The target is a DUF1257 domain-containing protein from Cyanophyceae.

Target sequence: MSHFNTFRSKLTDIAILQDSLRQLGFVVQTDAMVRGSNCQHVRADIVAVLEGGYDMGWSQNEDGSLDLITDLWGMARKHDMSQLLNAINQKYAVYQTLAAVQRPGLQNATVKLVTQS

Starting nanobody, numbered sequentially along the chain: QVQLVESGGGSVQPGESLRLSCQASGRISDLVGVAWYRQAPGKQRELVARITPEGLKFYGDSAWGRFTISRDNTRNTVYLQMTSLNVEDTAVYYCNGRLLPPNPYDDFIEYWGRGTQVTVSS

A model of the two together, with the target as the first chain:
Amino acid sequence: MSHFNTFRSKLTDIAILQDSLRQLGFVVQTDAMVRGSNCQHVRADIVAVLEGGYDMGWSQNEDGSLDLITDLWGMARKHDMSQLLNAINQKYAVYQTLAAVQRPGLQNATVKLVTQS
Amino acid sequence: QVQLVESGGGSVQPGESLRLSCQASGRISDLVGVAWYRQAPGKQRELVARITPEGLKFYGDSAWGRFTISRDNTRNTVYLQMTSLNVEDTAVYYCNGRLLPPNPYDDFIEYWGRGTQVTVSS
């Protein structure tokens, strides 16, 4: 019996997500399996490999949005999911901003990181 | 390039507490993760806890509910507070650091300390 859930996320750029996950220290795998309860696995386009035997995965939809795929029950037993998702979203937003500054015509702009507490 | 030095190990009785320290020679905030691993005789090395510069904490099954990882960037040190120790916690405890490589497709560059012995016996 699997406890995998799928959640529509606000993330859209898989390369930015991948960079963000690596900056948070996660091993990132592509076209890989997300570990869940009872040795269950679900395929995702990218996977953040987590400690404790449960992973987070994202798969891109036809409209470009990224769905989060994870065994929420198993993950919540091992991790503070709110803190984890907030850290991923914050890092993604920083890297999304940096990518925008590097567009032609914006390369000399200064990006100031705003920390939320 | 980065050197990691563990301290705080020792011999204790079951139910007692210990605090391990891992001090880095470089900026600990430049590492994308600092972790404690342990290896008991005849067993594979296993994760105990990991902390990121953002303060995210991850715990292995053996540590859940009993151990707490923390970091002090001004002292360039990561701590492992161990409570309610039992004989199964007897192991060499290693500090590990991960650095993001220049090529994003390469594995992390990993640094390991020499380890510190923790012995729990009555």
């Amino acid at each position: 019996m699997s406890h995998f859930n799928t959640f529509r996320s606000k993330l859209t750029d898989i390369a930015i997500l991948q960079d963000s996950l690596r900056q948070l220290g996660f091993v990132v795998q592509t076209d890989a399996m997300v570990r869940g309860s009872n040795c269950q696995h679900v395929r995702a386009d990218i996977v953040a490999v987590l400690e404790g035997g449960y992973d987070m995965g994202w798969s891109q939809n036809e409209d470009g949005s990224l769905d989060l795929i994870t065994d929420l029950w198993g993950m919540a037993r091992k991790h503070d999911m709110s803190q984890l998702l907030n850290a991923i979203n914050q890092k993604y937003a920083v890297y999304q901003t940096l990518a925008a500054v590097q567009r032609p015509g914006l390369q000399n702009a200064t990006v100031k990181l705003v920390t939320q507490s | 390039q980065v050197q990691l030095v563990e301290s705080g190990g020792g011999s204790v009785q079951p139910g007692e507490s210990l605090r391990l320290s891992c001090q880095a020679s470089g900026r600990i905030s430049d590492l994308v993760g600092v972790a404690w691993y342990r290896q008991a005789p005849g067993k594979q090395r296993e994760l105990v806890a990991r902390i990121t510069p953002e303060g995210l904490k991850f715990y292995g099954d053996s540590a859940w509910g009993r151990f707490t990882i923390s970091r002090d960037n001004t002292r360039n040190t990561v701590y492992l507070q161990m409570t309610s120790l039992n004989v199964e916690d007897t192991a060499v405890y290693y500090c590990n650091g991960r650095l993001l490589p220049p090529n994003p497709y390469d594995d992390f560059i990993e640094y390991w300390g020499r380890g510190t012995q923790v012995t729990v016996s009555s």

All structures and binding effects here are computed rather than measured, so they could be mistaken.

## Mutant 1

Is the mutant with L56F, F58L and D106I predicted to bind the target more strongly? No, it appears to bind far more weakly. In the starting design, CDR2's L56 lies against target Q83, L84 and A87, and F58 against target F26, E51 and H79. The backbone of D106, in CDR3, hydrogen-bonds to target R22. The mutant has no dependable pose, so its contacts cannot single out a culprit.

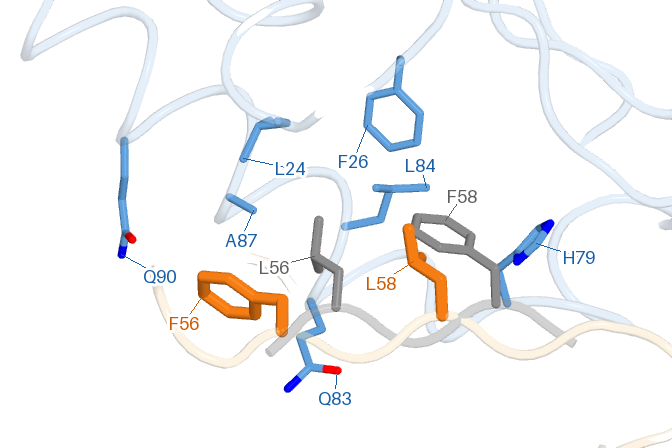
L56F and F58L near target F26, H79, Q83 and L84, with old side chains gray, new ones orange and target residues blue. These views use one predicted model apiece and draw its polar contacts as dashes; some don't hold up in repeat predictions, and the text doesn't count them.

## Mutant 2

For predicted binding, is V32I with T52N, L56I and F58I an upgrade or a downgrade? A large downgrade. V32, in CDR1, originally meets target Q23 and G25, while T52 only grazes target L24. The mutant cannot be placed reliably. Isoleucine branches close to the backbone and may fit poorly where L56 and F58 sit.

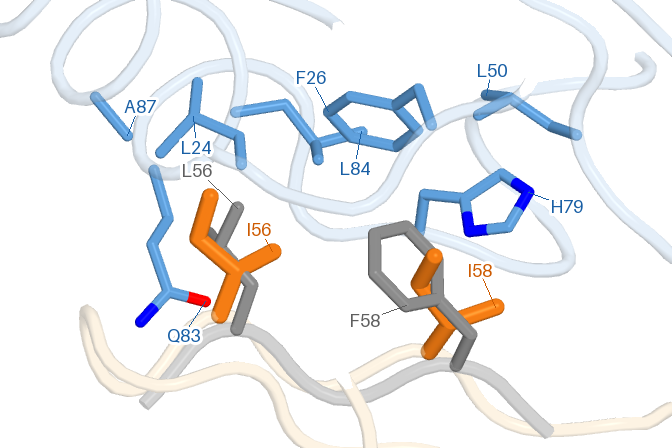
L56I and F58I beside target F26, H79, Q83 and L84.

## Mutant 3

If V32A, L56P, L100I and P101L were made, would predicted binding suffer? Yes, severely. In CDR3, L100 rests against target R22 and Q23, and P101 brushes that same arginine. No convincing complex forms after the swaps. Alanine at 32 offers less contact surface, and proline at 56 could distort CDR2, but neither is tested alone.

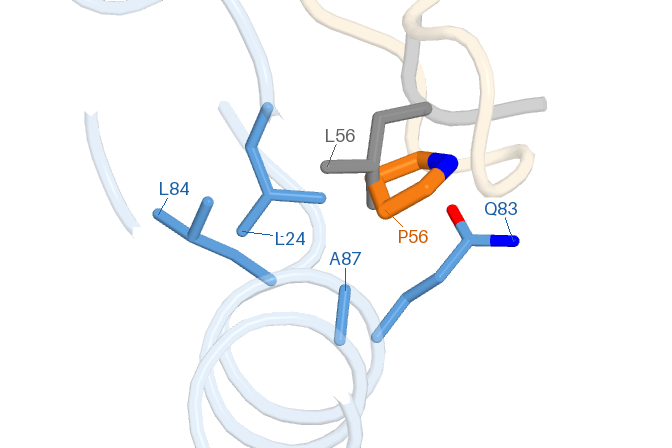
L56P beside target L24, Q83, L84 and A87.

## Mutant 4

Are G33S, T52W, R98K and N103L together positive, negative or null for predicted affinity? Positive, most likely, and this mutant becomes the incumbent, the best design so far. Where T52 hardly reached target L24, W52 hydrogen-bonds to its backbone and nestles against target L24 and F26. K98 keeps the arginine's hydrogen bond to the backbone of target G25, while positions 33 and 103 still make no lasting contact.

The pose shifts: F58 trades target F26 for K78, and the backbone hydrogen bonds to target R22 pass from P104 and D106 to Y105. Tryptophan's broad ring and NH donor offer a plausible explanation for the gain, though the four swaps share the credit.

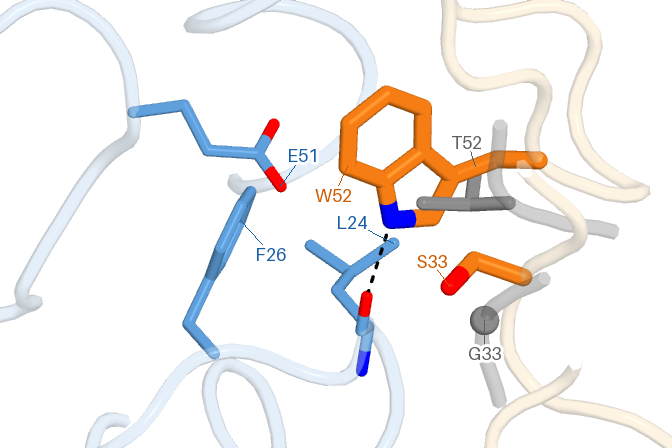
T52W and G33S with target L24, F26 and E51.

## Mutant 5

Is the mutant with V32I, W52F, G55D and F58L expected to bind more strongly than the incumbent? No, far more weakly, and its placement is uncertain. Phenylalanine at 52 lacks the NH that can bond to target L24. The swaps also alter V32, which touches target G25, and remove the ring of F58, while adding a negative charge at 55 near target Q83.

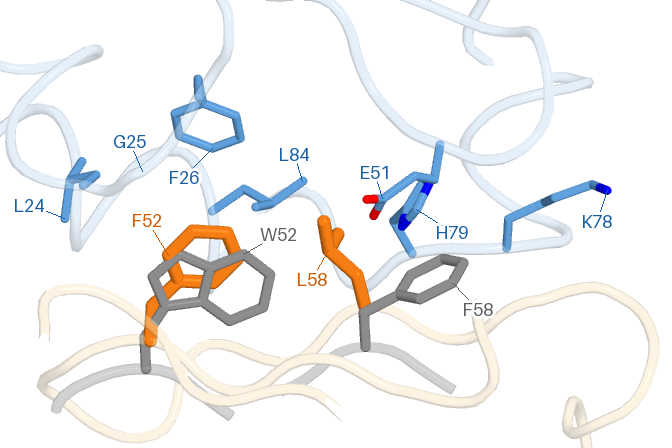
F58L and W52F among target L24, F26, E51, K78 and H79.

## Mutant 6

For modelled binding, is F58L alone an upgrade or a downgrade? A steep downgrade. The incumbent's F58 spreads across target E51, G52, K78 and H79, and with leucine no trustworthy pose remains. Hydrophobicity alone seems insufficient here, probably because this patch needs a broad, flat ring. This swap could also account for the losses in mutants 1 and 5.

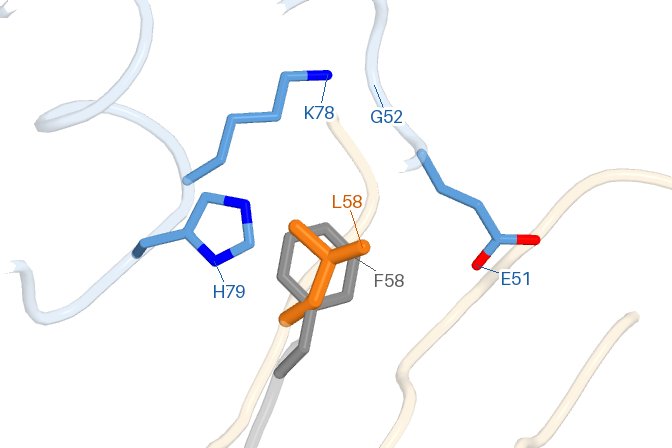
F58L facing target E51, G52, K78 and H79.

## Mutant 7

Would predicted binding suffer with E54G, Y105D and F108R? Yes, badly. In the incumbent, E54 touches target L24 and forms a salt bridge with target K91. Y105 leans on and bonds to target R22, and F108 covers target R22, G25, F26 and V27. The mutant finds no stable placement. Glycine cannot make the salt bridge, and arginine at 108 may be repelled by target R22.

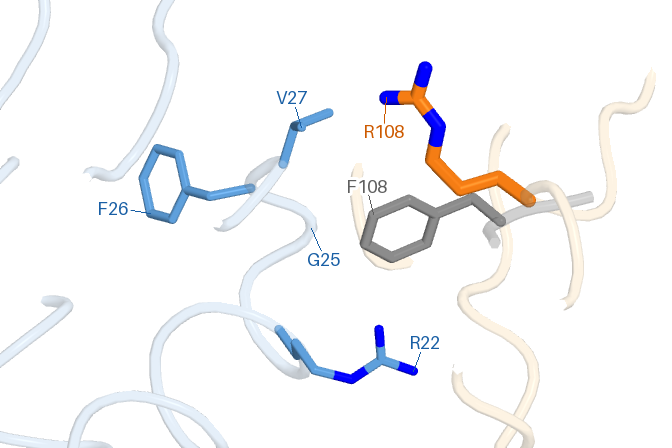
F108R next to target R22, G25, F26 and V27.

## Mutant 8

Is L100V positive, negative or null for predicted affinity? Most likely positive, making this the new incumbent. Valine reaches the same target residues as leucine, R22 and Q23, but the surroundings adjust. K98 now also presses against target G25, L103 takes over from Y105 in bonding to target R22 through the backbone, V32 moves from target G25 to L24, and E54 leaves target L24. The shorter side chain may let CDR3 settle more comfortably.

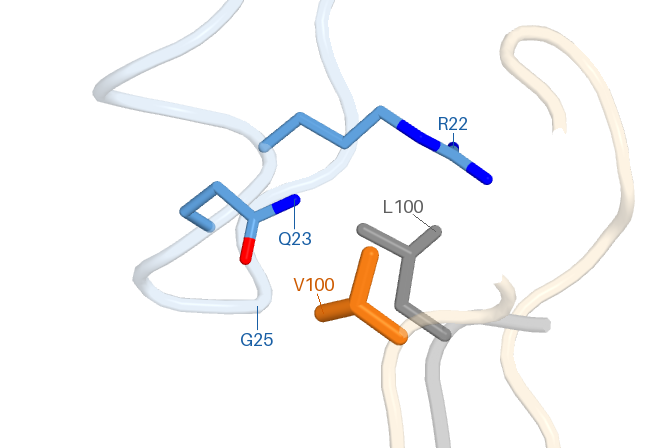
L100V with target R22, Q23 and G25.

## Mutant 9

Is the mutant with E54L, L56S, K57H and V100P predicted to bind more strongly? No, it appears much weaker, with no reliable binding geometry. Leucine at 54 cannot pair with the charge of target K91, and serine at 56 offers little greasy surface to target Q83 and L84. K57 only skimmed target Q83, but proline at 100 may bend CDR3 where it meets target R22 and Q23.

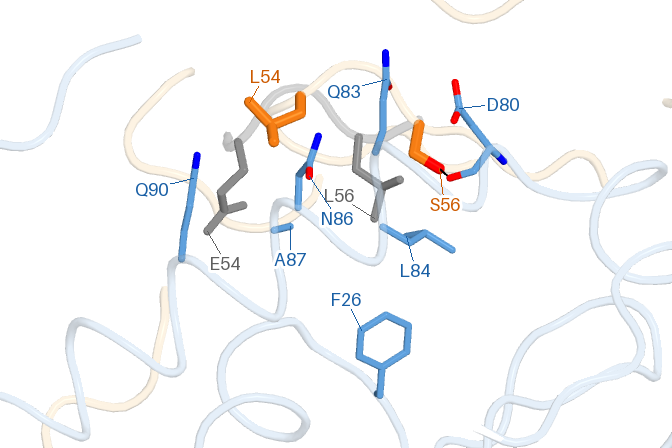
L56S and E54L near target Q83, L84, A87 and Q90.

## Mutant 10

For predicted binding, do W52F, L56F, F58Y and V100W amount to an upgrade or a downgrade? A major downgrade. All four original residues touch the target, and the mutant has no credible pose. Position 52 loses its hydrogen-bond donor while the other three grow, so crowding is possible. Tyrosine's own effect at 58 remains unknown.

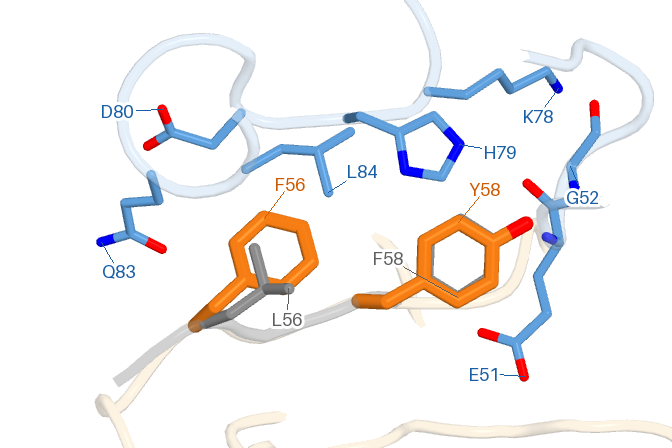
F58Y and L56F near target E51, H79, Q83 and L84, with the mutant laid onto the earlier design's pose.

## Mutant 11

If D107P were made, would binding suffer? No, it is predicted to hold about steady, and the incumbent stays. Neither aspartate nor proline at this CDR3 position keeps contact with the target. The loop apparently tolerates both the lost charge and the stiffer backbone.

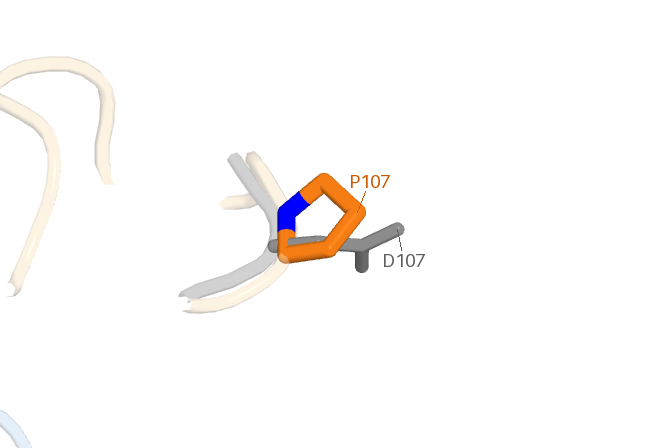
D107P, with no target residue close enough to be drawn.

## Mutant 12

Are V100F, Y105E and F108P positive, negative or null for predicted affinity? Strongly negative, most likely. F100 keeps target Q23 but loses R22, E105 gives up the tyrosine's faint touch on R22, and P108 abandons the whole patch that F108 covered. P104 picks up target D19, but the backbones of L103 and D106 no longer bond to target R22, and K98 lies less snugly on target G25. CDR3 seems to lose much of its grip.

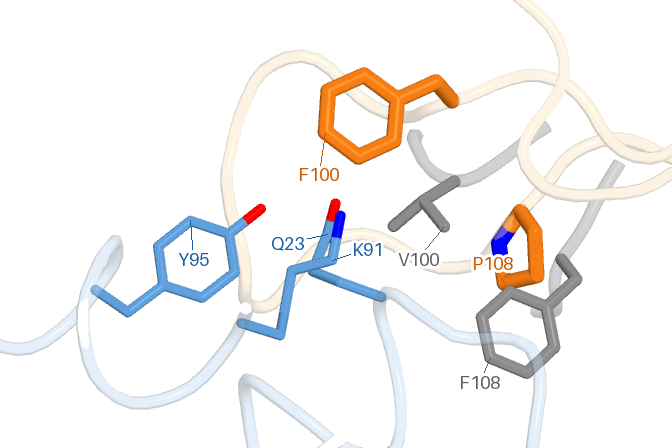
V100F and F108P with target Q23, K91 and Y95, the old binder laid onto the new pose.

## Mutant 13

Is the D106Y mutant expected to bind more strongly? No, it appears to bind more weakly. Tyrosine lies against target R22, but the backbone hydrogen bond that D106 made to it disappears, as do the contacts of L103 and F108 with that arginine. A side chain can evidently affect backbone bonds: aspartate may favor the right loop shape, or its charge may suit the arginine.

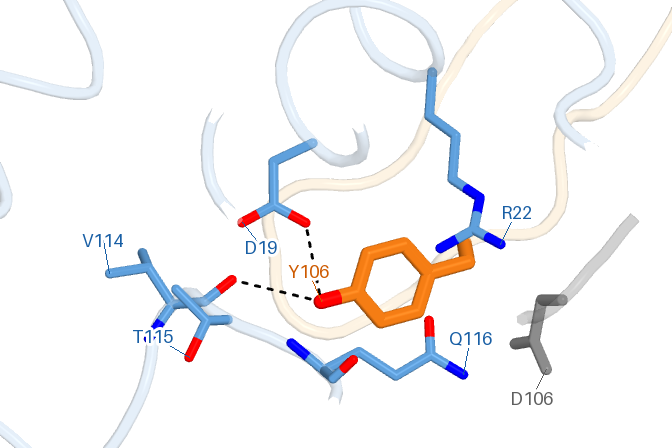
D106Y near target D19 and R22, with the old binder laid onto the new pose.

## Mutant 14

For computed binding, is R50K with W52V and K98N an upgrade or a downgrade? A large downgrade, with no well-defined complex. In the incumbent, CDR2's R50 forms a salt bridge with target E51, and lysine keeps that charge but changes its geometry. Valine cannot replace the ring or hydrogen bond of W52, and asparagine at 98 may be too short to reach the backbone of target G25.

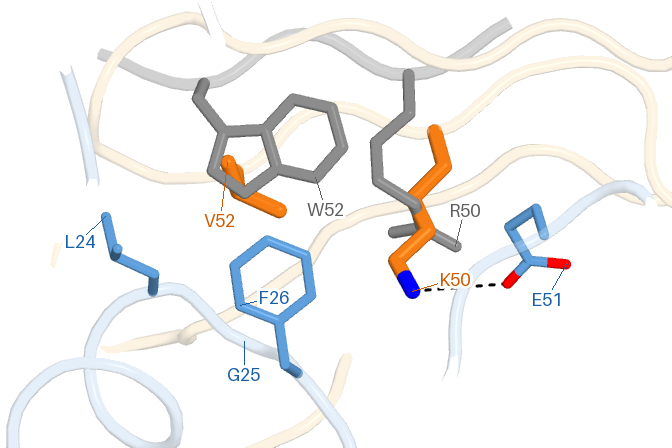
W52V and R50K beside target L24, G25, F26 and E51.

## Mutant 15

Would E54Q, F58W and L103I make predicted binding suffer? Yes, it would weaken. Neutral Q54 loses the salt bridge and merely brushes target L24, Q90 and K91. W58 keeps target E51 and H79 and hydrogen-bonds to the backbone of target K78, but loses target G52. I103 drops its backbone bond to target R22, V100 also leaves that arginine, and R50 sits less closely against target E51. The new hydrogen bond apparently cannot offset these losses.

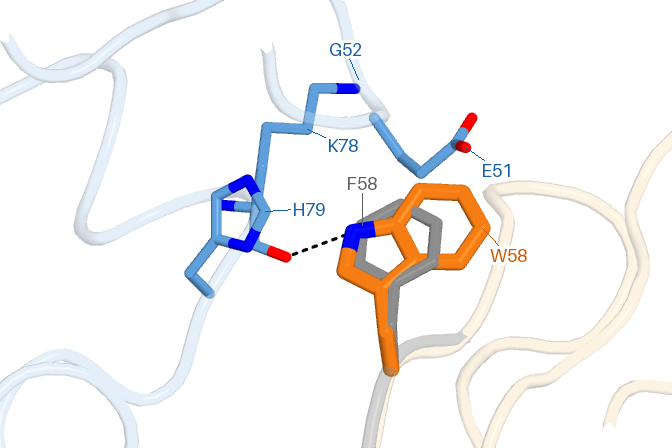
F58W facing target E51, G52, K78 and H79.

## Mutant 16

Are K98Y, Y105L and F108T positive, negative or null for modelled affinity? Probably very negative. Y105 has little contact to lose, but K98 and F108 both engage the target loop at G25. The mutant cannot be positioned with confidence. Tyrosine may be unable to reproduce the lysine's hydrogen bond, and threonine offers far less surface than phenylalanine.

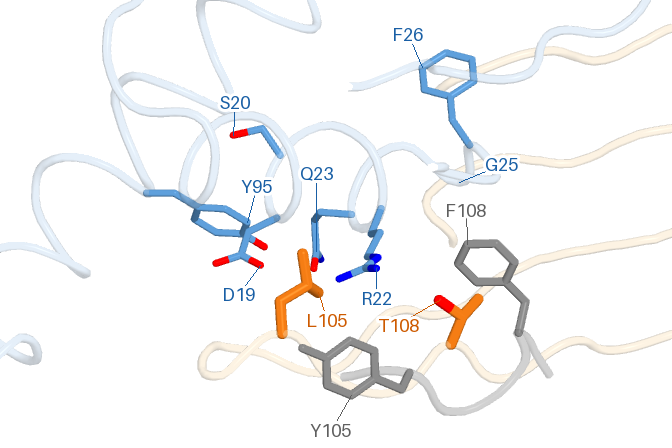
F108T and Y105L near target R22, Q23, G25 and F26.

## Mutant 17

Is the mutant with E54S, F58P, V100I and L103I predicted to bind more strongly? No, far more weakly, and no clear pose emerges. It gives up both the charge that pairs with target K91 and the ring at 58. Those are likelier causes than the modest swaps at 100 and 103, although both of those positions contact target R22.

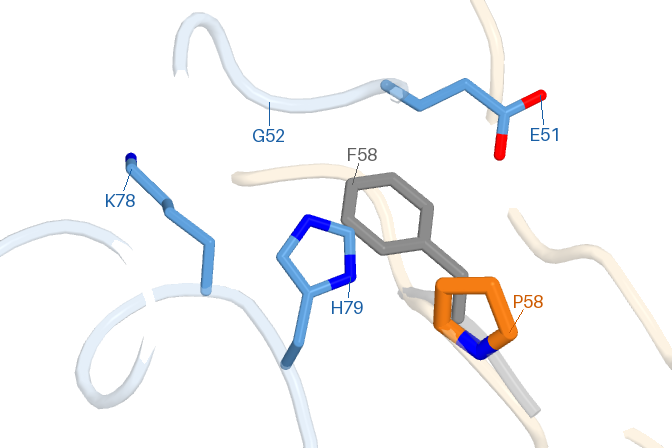
F58P near target E51, G52, K78 and H79, with the mutant laid onto the earlier design's pose.

## Mutant 18

For predicted binding, are L56F, K57E, P104L and F108Y an upgrade or a downgrade? A sharp downgrade. F56 actually adds target F26 and A87 to the leucine's contacts, E54 gains target A87, and Y105 gains target D19. However, Y108 only grazes target V27, while E57 and L104 lose their predecessors' slight contacts. L103 stops bonding to target R22, and K98 eases off target G25. The loosened CDR3 may outweigh the extra contacts.

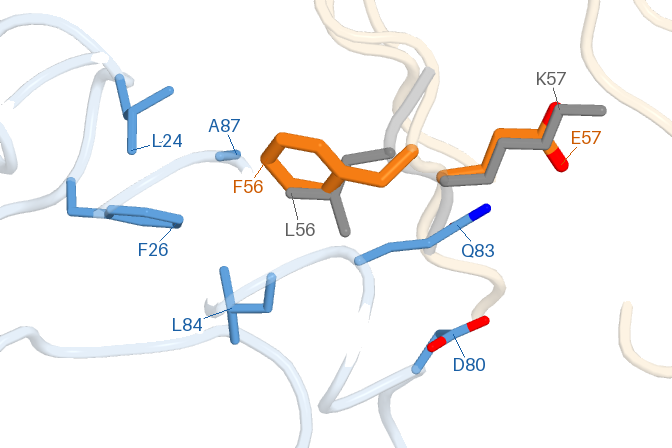
L56F and K57E near target F26, Q83, L84 and A87.

## Mutant 19

If P53A, G55N and E110H were made, would binding suffer? No, it is predicted to improve, and this mutant replaces the incumbent. A53 gains a faint touch on target S117, N55 skims target Q83 as glycine did, and position 110 stays clear of the target. V32 returns from target L24 to G25, and E54 regains target L24. These small changes do not explain the gain, though a subtly reshaped CDR2 could contribute.

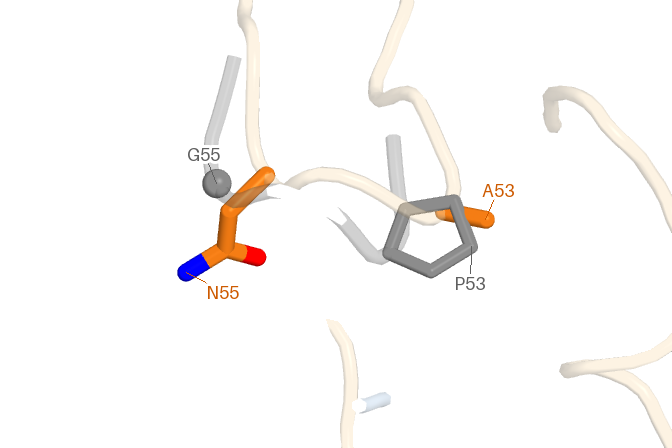
G55N and P53A, with no target residue close enough to be drawn.

## What the target favors

The best design is mutant 19, which carries G33S, T52W, P53A, G55N, R98K, L100V, N103L and E110H. It has a confidently modelled interface and is predicted to bind far better than the starting nanobody.

Its sequence: QVQLVESGGGSVQPGESLRLSCQASGRISDLVSVAWYRQAPGKQRELVARIWAENLKFYGDSAWGRFTISRDNTRNTVYLQMTSLNVEDTAVYYCNGKLVPPLPYDDFIHYWGRGTQVTVSS

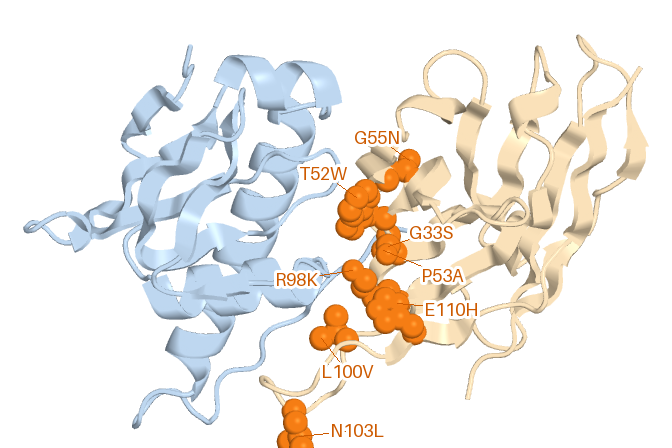
The whole final complex, with the target pale blue, the binder pale orange and side chains that differ from the start as orange spheres.

The predictions favor a binder that grips the target's R22 to V27 stretch. W52 supplies a large ring against target F26 and a hydrogen bond to the backbone of L24. K98 bonds to the backbone of target G25, with V32 alongside, and F108 covers target R22, G25, F26 and V27. Compact valine beats leucine at 100, and the backbones of L103, P104 and D106 hold target R22.

Beside this stretch, the models favor phenylalanine at 58 against target E51, G52, K78 and H79, and hydrophobic L56 against the target helix at Q83, L84 and A87. Framework L47 also touches target E51. Complementary charges complete the interface: binder R50 with target E51, E54 with target K91, and framework D61 with target K78.

The clearest swaps to avoid are F58L and D106Y, each predicted to weaken binding on its own. Replacing W52 or F108, removing the charge at 54 and putting a bulky ring at 100 also look unfavorable, though these appear only in combination with other swaps. Position 107 tolerates proline, and the predicted gains come from mutants that keep F58, F108 and the salt bridges in place.